# Mutational analysis of a minibinder against a helix-turn-helix regulator

The target is a helix-turn-helix transcriptional regulator from Sphingomonadaceae.

Target sequence: MDASKSFSLNLRKLRLAMRITQEALAHDAGTSSSYLSAIENGRSSPTLKAMERLAKALGVNAVYLLSGRISISIVSDDELEIGAILARPAVTLRRHPHKPTGRPSKTK

Starting binder sequence: DDDDDDLESLKEKAYDILLEAFISYTKETVEDMYANGGGDSEETIEAVDEFLTESFKNLIELEDFLNQ

Backbone model:
């Protein structure tokens, strides 16, 4: 698996773990939702600038997502640890707040 | 049109080659930094992050230069 495909797979994995939609991430990274979808689905390879913007929006160094499959450990409801080949200790990130969507039977 | 497609394909191949070379280079350098810096000290972790950040910026600048 080449570095560009590693980035796309790691990006999707991390985005989902952080509870961020494609629309929200694309907005934060200054790109379109359709371009991000194409990147994550392997229909487009991201440019280096797109990689930098997307990784910055997720709060990680872009190189961590390029260097092989990452591992993600849930530390708490609002924290992740990211293991990457180039990150000797795991990198700690904040998750977005849990959104109570898809629970029509629950009231406030 | 066809020329644009051929050029874009060549750019994507060069991009992939650059990324693979970049990953190999940074991996070797980062391994040396950890080996020489006393493992995972805070100083070494910060130096690695700075190295990766600056190295990726340099790669972007090279891509921009080549696309002039």
């Amino acid at each position: 698996m080449d570095a560009s495909k590693s980035f796309s797979l790691n990006l999707r994995k991390l985005r989902l773990a952080m509870r961020i939609t494609q629309e929200a991430l694309a907005h934060d990274a200054g790109t379109s939702s359709s371009y991000l979808s194409a990147i994550e689905n392997g229909r487009s390879s991201p440019t280096l600038k797109a990689m930098e913007r997307l990784a910055k929006a997720l709060g990680v160094n872009a190189v961590y997502l390029l260097s092989g499959r990452i591992s993600i450990s849930i530390v708490s409801d609002d924290e992740l640890e990211i293991g990457a080949i180039l990150a000797r200790p795991a990198v700690t990130l904040r998750r977005h707040p849990h959104k109570p969507t898809g629970r029509p039977s629950k009231t406030k | 049109d066809d020329d644009d497609d051929d050029l874009e394909s060549l750019k994507e191949k060069a991009y992939d080659i650059l990324l693979e070379a970049f990953i190999s280079y940074t991996k070797e350098t980062v391994e040396d930094m950890y080996a020489n810096g006393g493992g995972d000290s805070e100083e070494t972790i910060e130096a690695v992050d700075e190295f990766l950040t600056e190295s990726f910026k340099n790669l972007i600048e090279l891509e921009d230069f080549l696309n002039q």

All structures here are predicted, and every binding outcome is inferred from them, not measured.

## Trial 1

The binder mutations Ile23Val + Lys27His + Glu63Lys increase predicted affinity and become the baseline. In helix 1, the shorter Val23 keeps its contact with target Ser67 but loses Leu66, while His27 lies against target Ile85 and Leu86, as the lysine did. In helix 2, position 63 reverses its charge and still touches target Leu48. These contacts do not explain the gain, and no single mutation can be credited.

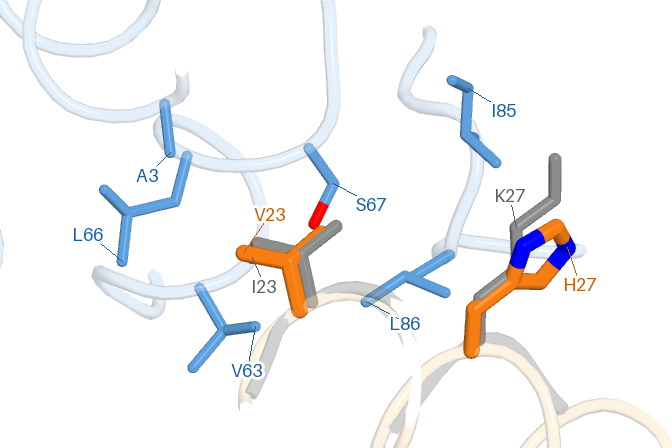
Lys27His and Ile23Val near target Leu66, Ser67, Ile85 and Leu86, with old side chains gray, new ones orange and target residues blue. Only one of the repeated predictions is pictured each time, with dashes for its possible hydrogen bonds; the discussion ignores those that don't recur across predictions.

## Trial 2

Asp40Pro + Asn58Ala is strongly disfavored by the calculation. In the baseline, Asp40 sits in the loop between the helices and grazes target Arg88, while Asn58 in helix 2 has no stable target contact. The variant yields no reliable model of the complex. With so little direct contact at stake, the cause may be proline's restriction of the loop backbone.

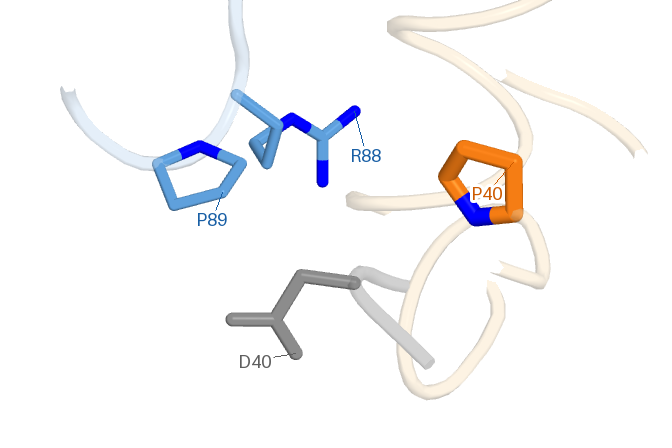
Asp40Pro, superimposed on the baseline pose, beside target Arg88 and Pro89.

## Trial 3

Predicted affinity decreases sharply with Asp16Glu + Asp40Pro + Lys63Glu. Asp16 in helix 1 has no consistent partner in the baseline, and Lys63, which touches target Leu48, reverts to its starting identity. The binder can no longer be placed with confidence. The loop proline is shared with the previous trial, making it the likeliest cause.

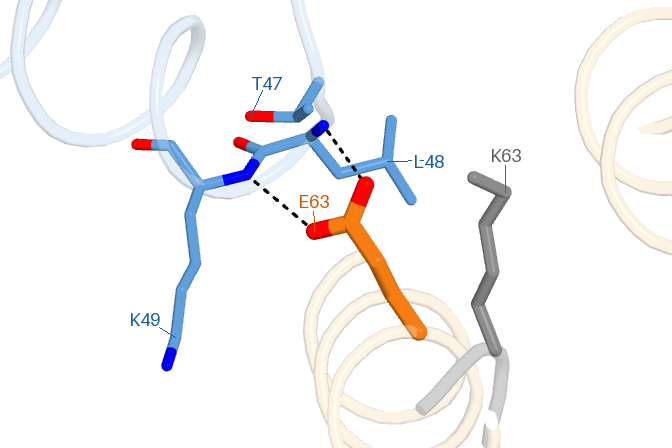
Lys63Glu with target Thr47, Leu48 and Lys49.

## Trial 4

Ile45Leu + Leu52Pro + Asp64Asn is expected to reduce affinity greatly. All three helix 2 positions contact the target in the baseline: Ile45 meets its Pro89, Leu52 rests against its Val63, Tyr64 and Leu86, and Asp64 forms a salt bridge with its Lys49. No dependable binding mode emerges. Proline probably disrupts the helix, and neutral asparagine cannot preserve the charge pair.

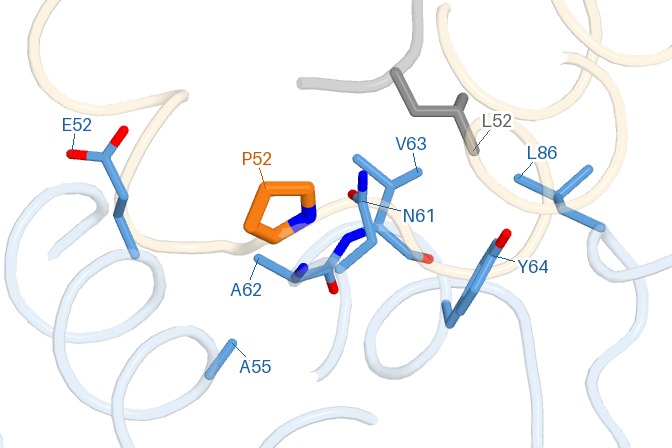
Leu52Pro, overlaid on the baseline pose, near target Val63, Tyr64 and Leu86.

## Trial 5

The calculation strongly disfavors Asp40Pro + Phe65Lys. Phe65 in helix 2 makes no persistent target contact and Asp40 only brushes target Arg88, yet the variant's placement becomes uncertain. This again suggests that the loop tolerates proline poorly, although losing the aromatic ring could also affect the binder's own fold.

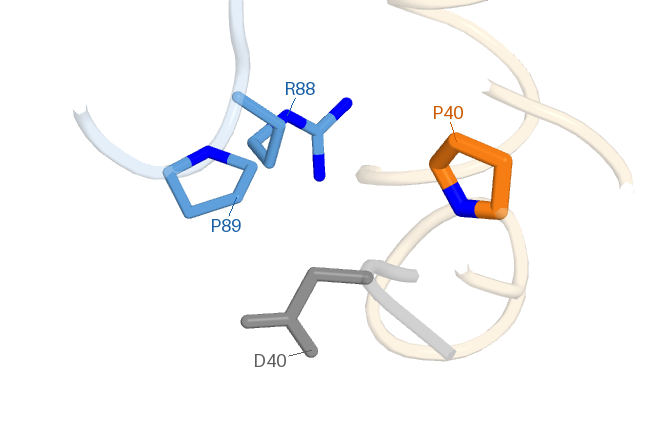
Asp40Pro next to target Arg88 and Pro89, with the variant aligned to the baseline pose.

## Trial 6

With Phe22Gln + Asp49Glu, predicted affinity decreases steeply. In the baseline, Phe22 in helix 1 lies against target Val63, and Asp49 in helix 2 hydrogen-bonds to target Asn61. The new contacts cannot be read reliably. Glutamine may be too polar for the valine surface, while glutamate's extra methylene may carry the carboxylate past its partner.

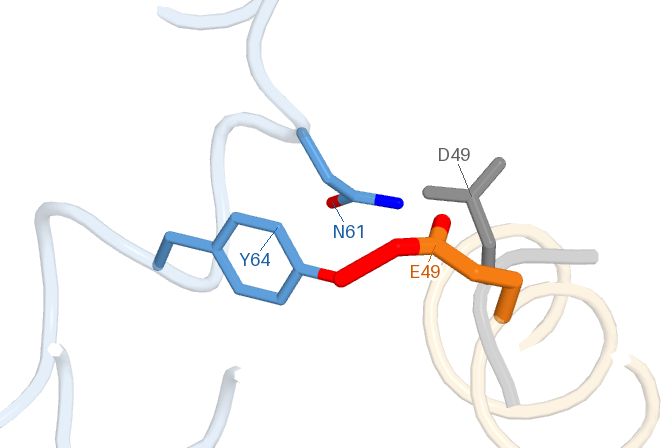
Asp49Glu with target Asn61 and Tyr64.

## Trial 7

Glu31Met + Phe56Gly + Lys63Gly is heavily disfavored by the calculation, which finds no convincing complex. Glu31 has no regular target partner, and Lys63 touches target Leu48. Phe56, in the middle of helix 2, nestles among target Leu48, Met51, Glu52, Ala62, Val63 and Leu66. Removing its ring probably leaves this largely hydrophobic site empty, and the glycines may also destabilize the helix.

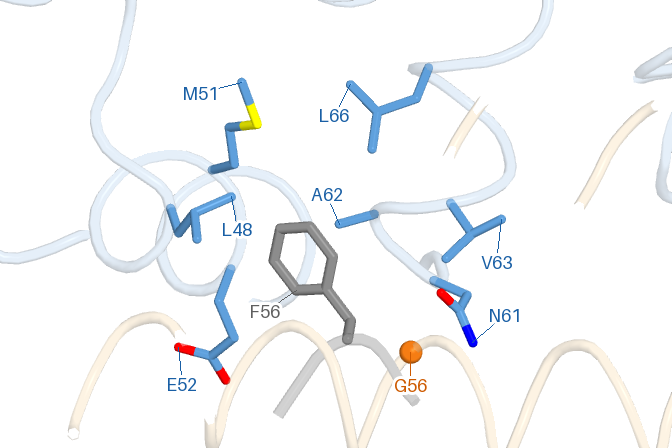
Phe56Gly amid target Leu48, Met51, Glu52, Ala62, Val63 and Leu66.

## Trial 8

A large reduction in affinity is expected from Leu19Ser + Val30Leu + Lys63Tyr. In helix 1 of the baseline, Leu19 contacts target Ala3, Ser4 and Leu66, and Val30 contacts target Leu86. The variant has no well-defined pose. A small, polar serine would give up much of the leucine's packing, though added bulk at position 30, or at 63 beside target Leu48, may also contribute.

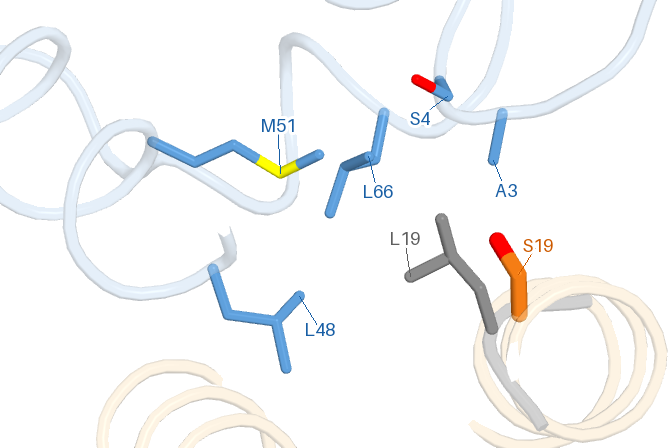
Leu19Ser, superimposed on the baseline pose, near target Ala3, Ser4 and Leu66.

## Trial 9

Phe22Leu + His27Ser + Phe56Leu markedly decreases predicted affinity and leaves the binding mode unresolved. The binder loses rings facing target Val63, the target's Ile85 and Leu86 loop, and the site around binder position 56. Because leucine remains nonpolar, the result suggests that side-chain size and shape matter as well as hydrophobicity, although the three effects cannot be separated.

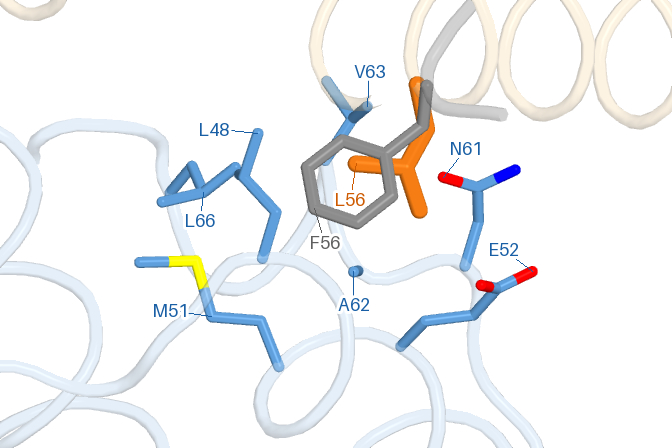
Phe56Leu with target Leu48, Met51, Ala62, Val63 and Leu66.

## Trial 10

Val23Leu + Ile45Met + Leu59Val is expected to reduce affinity severely. In the baseline these positions touch target Ser67, Pro89 and Leu48, respectively. All remain hydrophobic, but no trustworthy pose is available to explain the loss. One possibility is that Val59, shorter and less suited to a helix than leucine, fails to reach its partner.

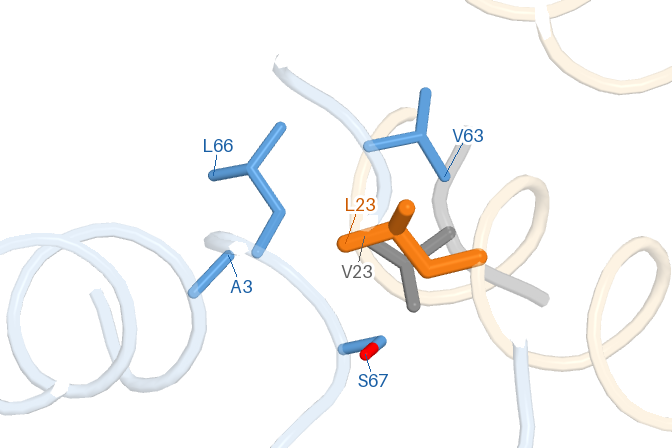
Val23Leu near target Ala3, Val63, Leu66 and Ser67.

## Trial 11

Predicted affinity falls substantially with Phe56Met + Ile60Arg. Met56 retains most of the phenylalanine's neighbors but loses target Leu66. Arg60 still touches target Leu48 and Lys49, and replaces the isoleucine's packing against target Glu52 with a salt bridge. Binder Leu52 also gains a contact with target Asn61. The new interactions apparently fail to make up for the nonpolar fit of the ring, the isoleucine or both.

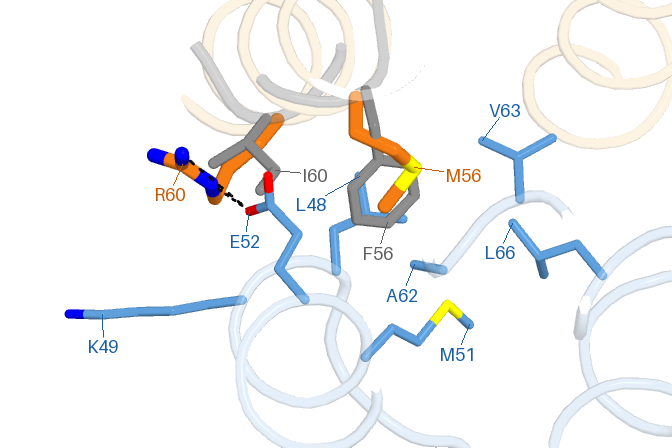
Phe56Met and Ile60Arg with target Leu48, Lys49, Glu52 and Leu66.

## Trial 12

Val30Ile + Leu59Val is strongly disfavored by the calculation. It enlarges the side chain facing target Leu86 and shortens the one facing target Leu48, and the resulting complex is too uncertain to interpret. Leu59Val also appears in trial 10, which points toward a preference for leucine there without establishing it.

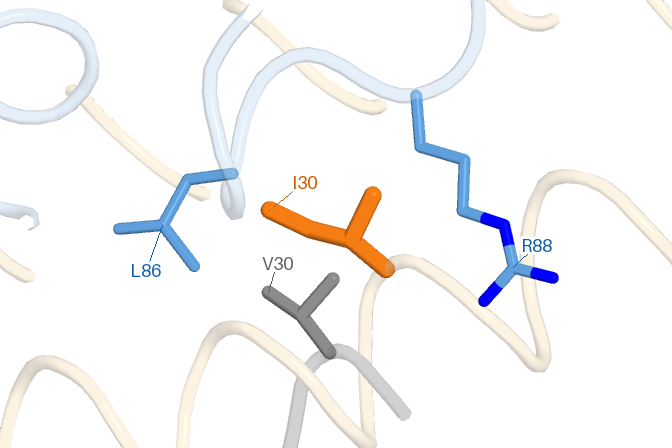
Val30Ile beside target Leu86 and Arg88.

## Trial 13

Leu19Arg + Lys57His brings a large decrease in predicted affinity, with no credible pose. In the baseline, Lys57 only skims target Glu52, whereas Leu19 is seated against target Ala3, Ser4 and Leu66. A long, charged arginine plausibly suits this mostly nonpolar patch as poorly as the serine of trial 8.

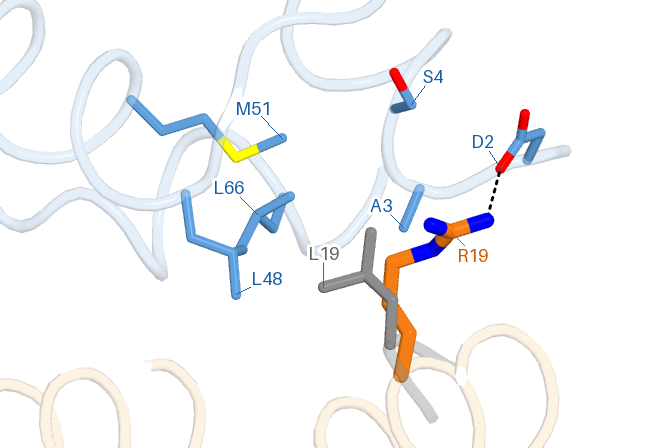
Leu19Arg among target Asp2, Ala3, Ser4, Leu48 and Leu66.

## Trial 14

The calculation heavily disfavors Tyr15Phe + Asp49Gly and cannot settle on a bound arrangement. Phenylalanine keeps the ring with which Tyr15, in helix 1, meets target Leu48. Glycine removes the side chain that hydrogen-bonds to target Asn61 and may loosen helix 2, so it seems the more damaging change.

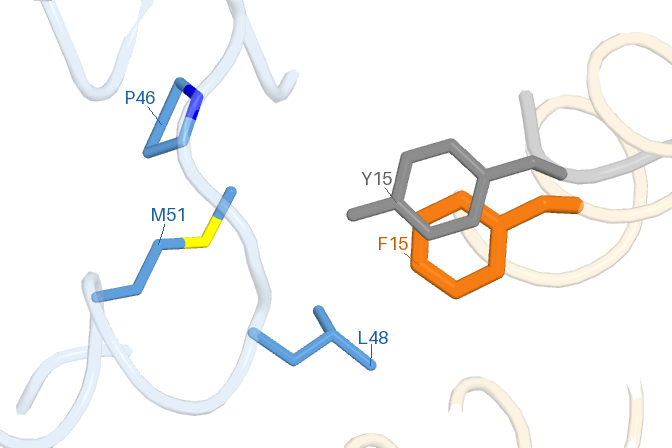
Tyr15Phe, overlaid on the baseline pose, near target Pro46, Leu48 and Met51.

## Trial 15

Tyr15Ile + Lys63Glu is expected to enhance affinity, and both mutations enter the baseline. Ile15 preserves the contact with target Leu48, so a ring appears unnecessary there. Where Lys63 touched only that leucine, Glu63 also meets target Thr47 and hydrogen-bonds to the backbone of target Leu48 and Lys49. Elsewhere, binder Leu19 exchanges target Ser4 for Leu48, and binder Glu20 gains packing against target Ala3.

A carboxylate can accept hydrogen bonds from backbone amides near the start of a helix, which lysine cannot do. This may contribute to the gain, but its effect is not isolated from that of Ile15, and the opposite mutation belonged to the favored set in trial 1.

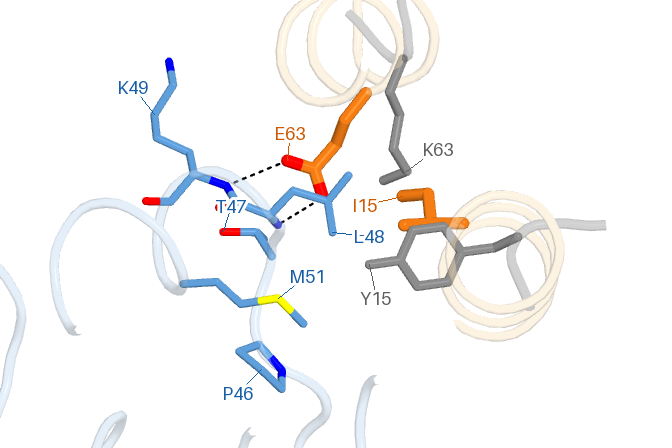
Lys63Glu and Tyr15Ile with target Pro46, Thr47, Leu48 and Lys49.

## Trial 16

Against the new baseline, Asp16Asn + Asp49Met + Glu63His sharply decreases predicted affinity. Asp16 has only a marginal contact with target Ser4, but Asp49 bonds to target Asn61 and Glu63 to the target backbone at Leu48 and Lys49. The variant cannot be positioned reliably, plausibly because methionine and histidine do not reproduce those carboxylate hydrogen bonds.

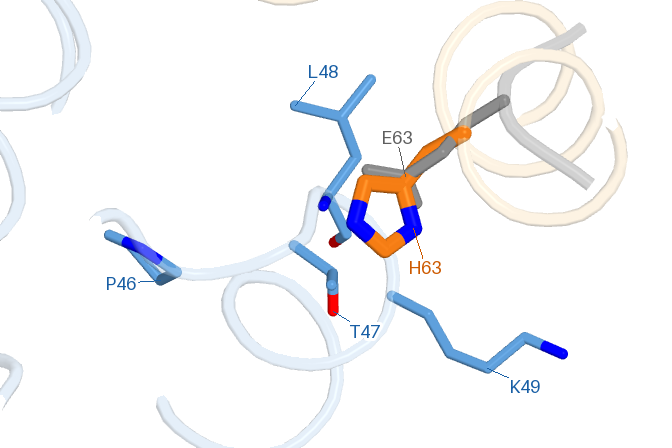
Glu63His, aligned to the baseline pose, beside target Thr47, Leu48 and Lys49.

## Trial 17

His27Ser + Glu46Lys leaves predicted affinity essentially unchanged and is not carried forward. His27 rests against target Ile85 in this baseline, whereas Ser27 makes only a glancing contact with target Leu86. Position 46 in helix 2 has no lasting target contact with either charge. The histidine ring therefore seems dispensable, which directs suspicion in trial 9 toward the phenylalanine replacements.

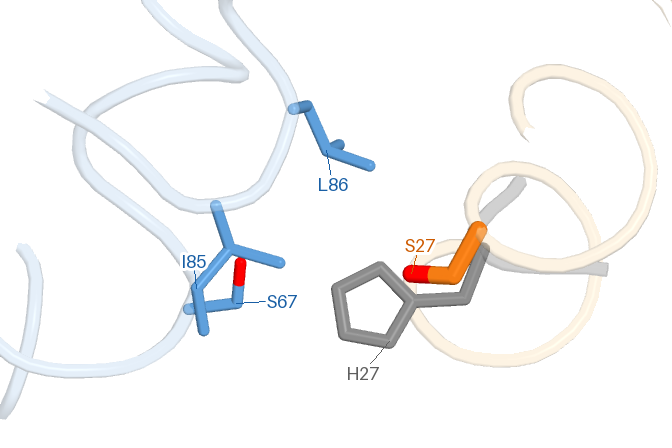
His27Ser near target Ser67, Ile85 and Leu86.

## Trial 18

Leu52Met + Leu66Ile is favored by the calculation and joins the baseline. Met52 keeps the leucine's contacts with target Val63, Tyr64 and Leu86 and adds target Asn61. Binder position 66 has no stable target contact before or after, and binder Glu20 loses its packing against target Ala3. The flexible, unbranched methionine may follow the target surface more closely, though an indirect effect of Ile66 cannot be excluded.

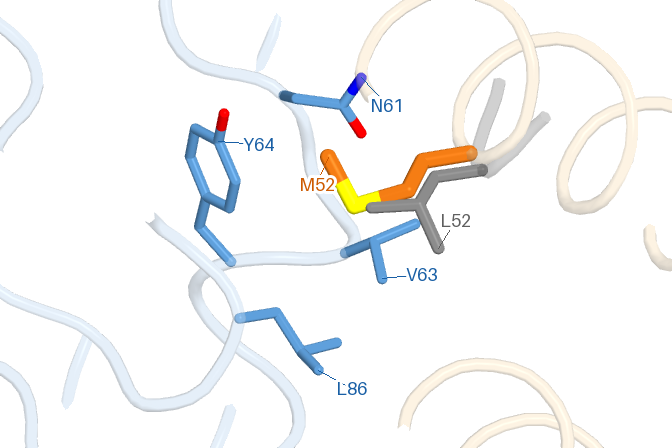
Leu52Met with target Asn61, Val63, Tyr64 and Leu86.

## Trial 19

Asp16Glu + Asp40Pro is expected to reduce affinity greatly, and no reliable complex is obtained. In the baseline, Asp16 lacks a consistent partner, while Asp40 now lies against target Arg88. Every variant containing Pro40 fares similarly whatever accompanies it, which suggests that proline distorts the turn between the helices.

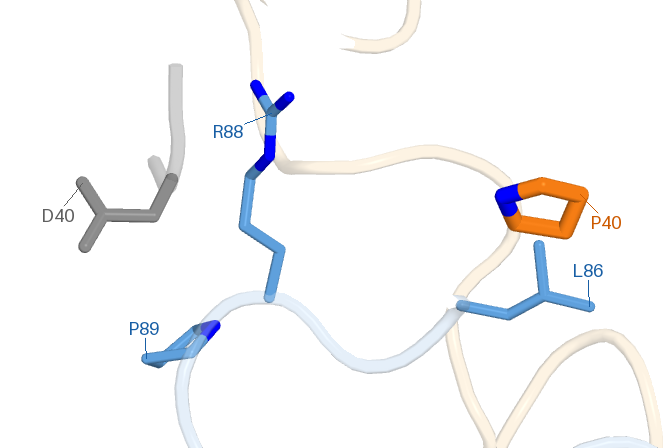
Asp40Pro, superimposed on the baseline pose, near target Leu86, Arg88 and Pro89.

## The resulting design

The best design is that of trial 18, with predicted affinity far above that of the starting binder. It carries Tyr15Ile + Ile23Val + Lys27His + Leu52Met + Leu66Ile, with position 63 restored to glutamate.

Final binder sequence: DDDDDDLESLKEKAIDILLEAFVSYTHETVEDMYANGGGDSEETIEAVDEFMTESFKNLIELEDFINQ

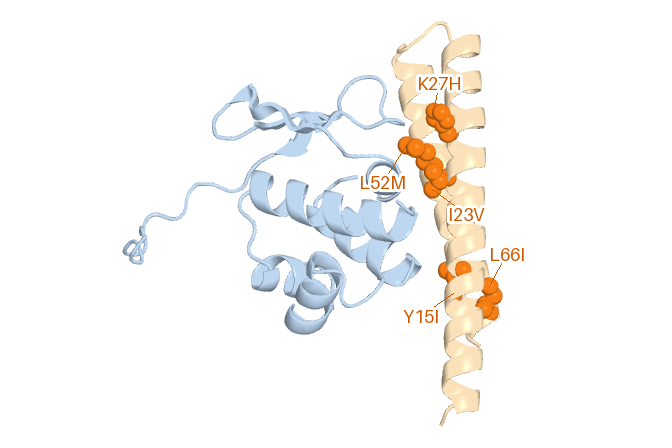
The final complex, with the target pale blue, the binder pale orange and side chains that differ from the start as orange spheres.

## What the predictions favor

The predictions favor a hydrophobic face spanning both binder helices. At its center, aromatic Phe56 fills the site between target Leu48 and Leu66, supported by Phe22 and a flexible Met52 against target Val63. Aliphatic Ile15, Leu19, Leu59 and Ile60 surround target Leu48, while Val30 and Ile45 meet target Leu86 and Pro89.

Around this face, the preferred design places polar groups precisely. Asp49 and Thr53 hydrogen-bond to target Asn61, Glu63 engages the target backbone at Leu48 and Lys49, and Asp64 pairs with the charge of that lysine. Binder positions 27 and 46 appear tolerant.

The predictions disfavor variants with proline at binder position 40 or 52, polar residues at 19, nonaromatic residues at 22 or 56, valine at 59, or any tested replacement of Asp49. Because every trial combines mutations, these preferences for individual positions remain inferences.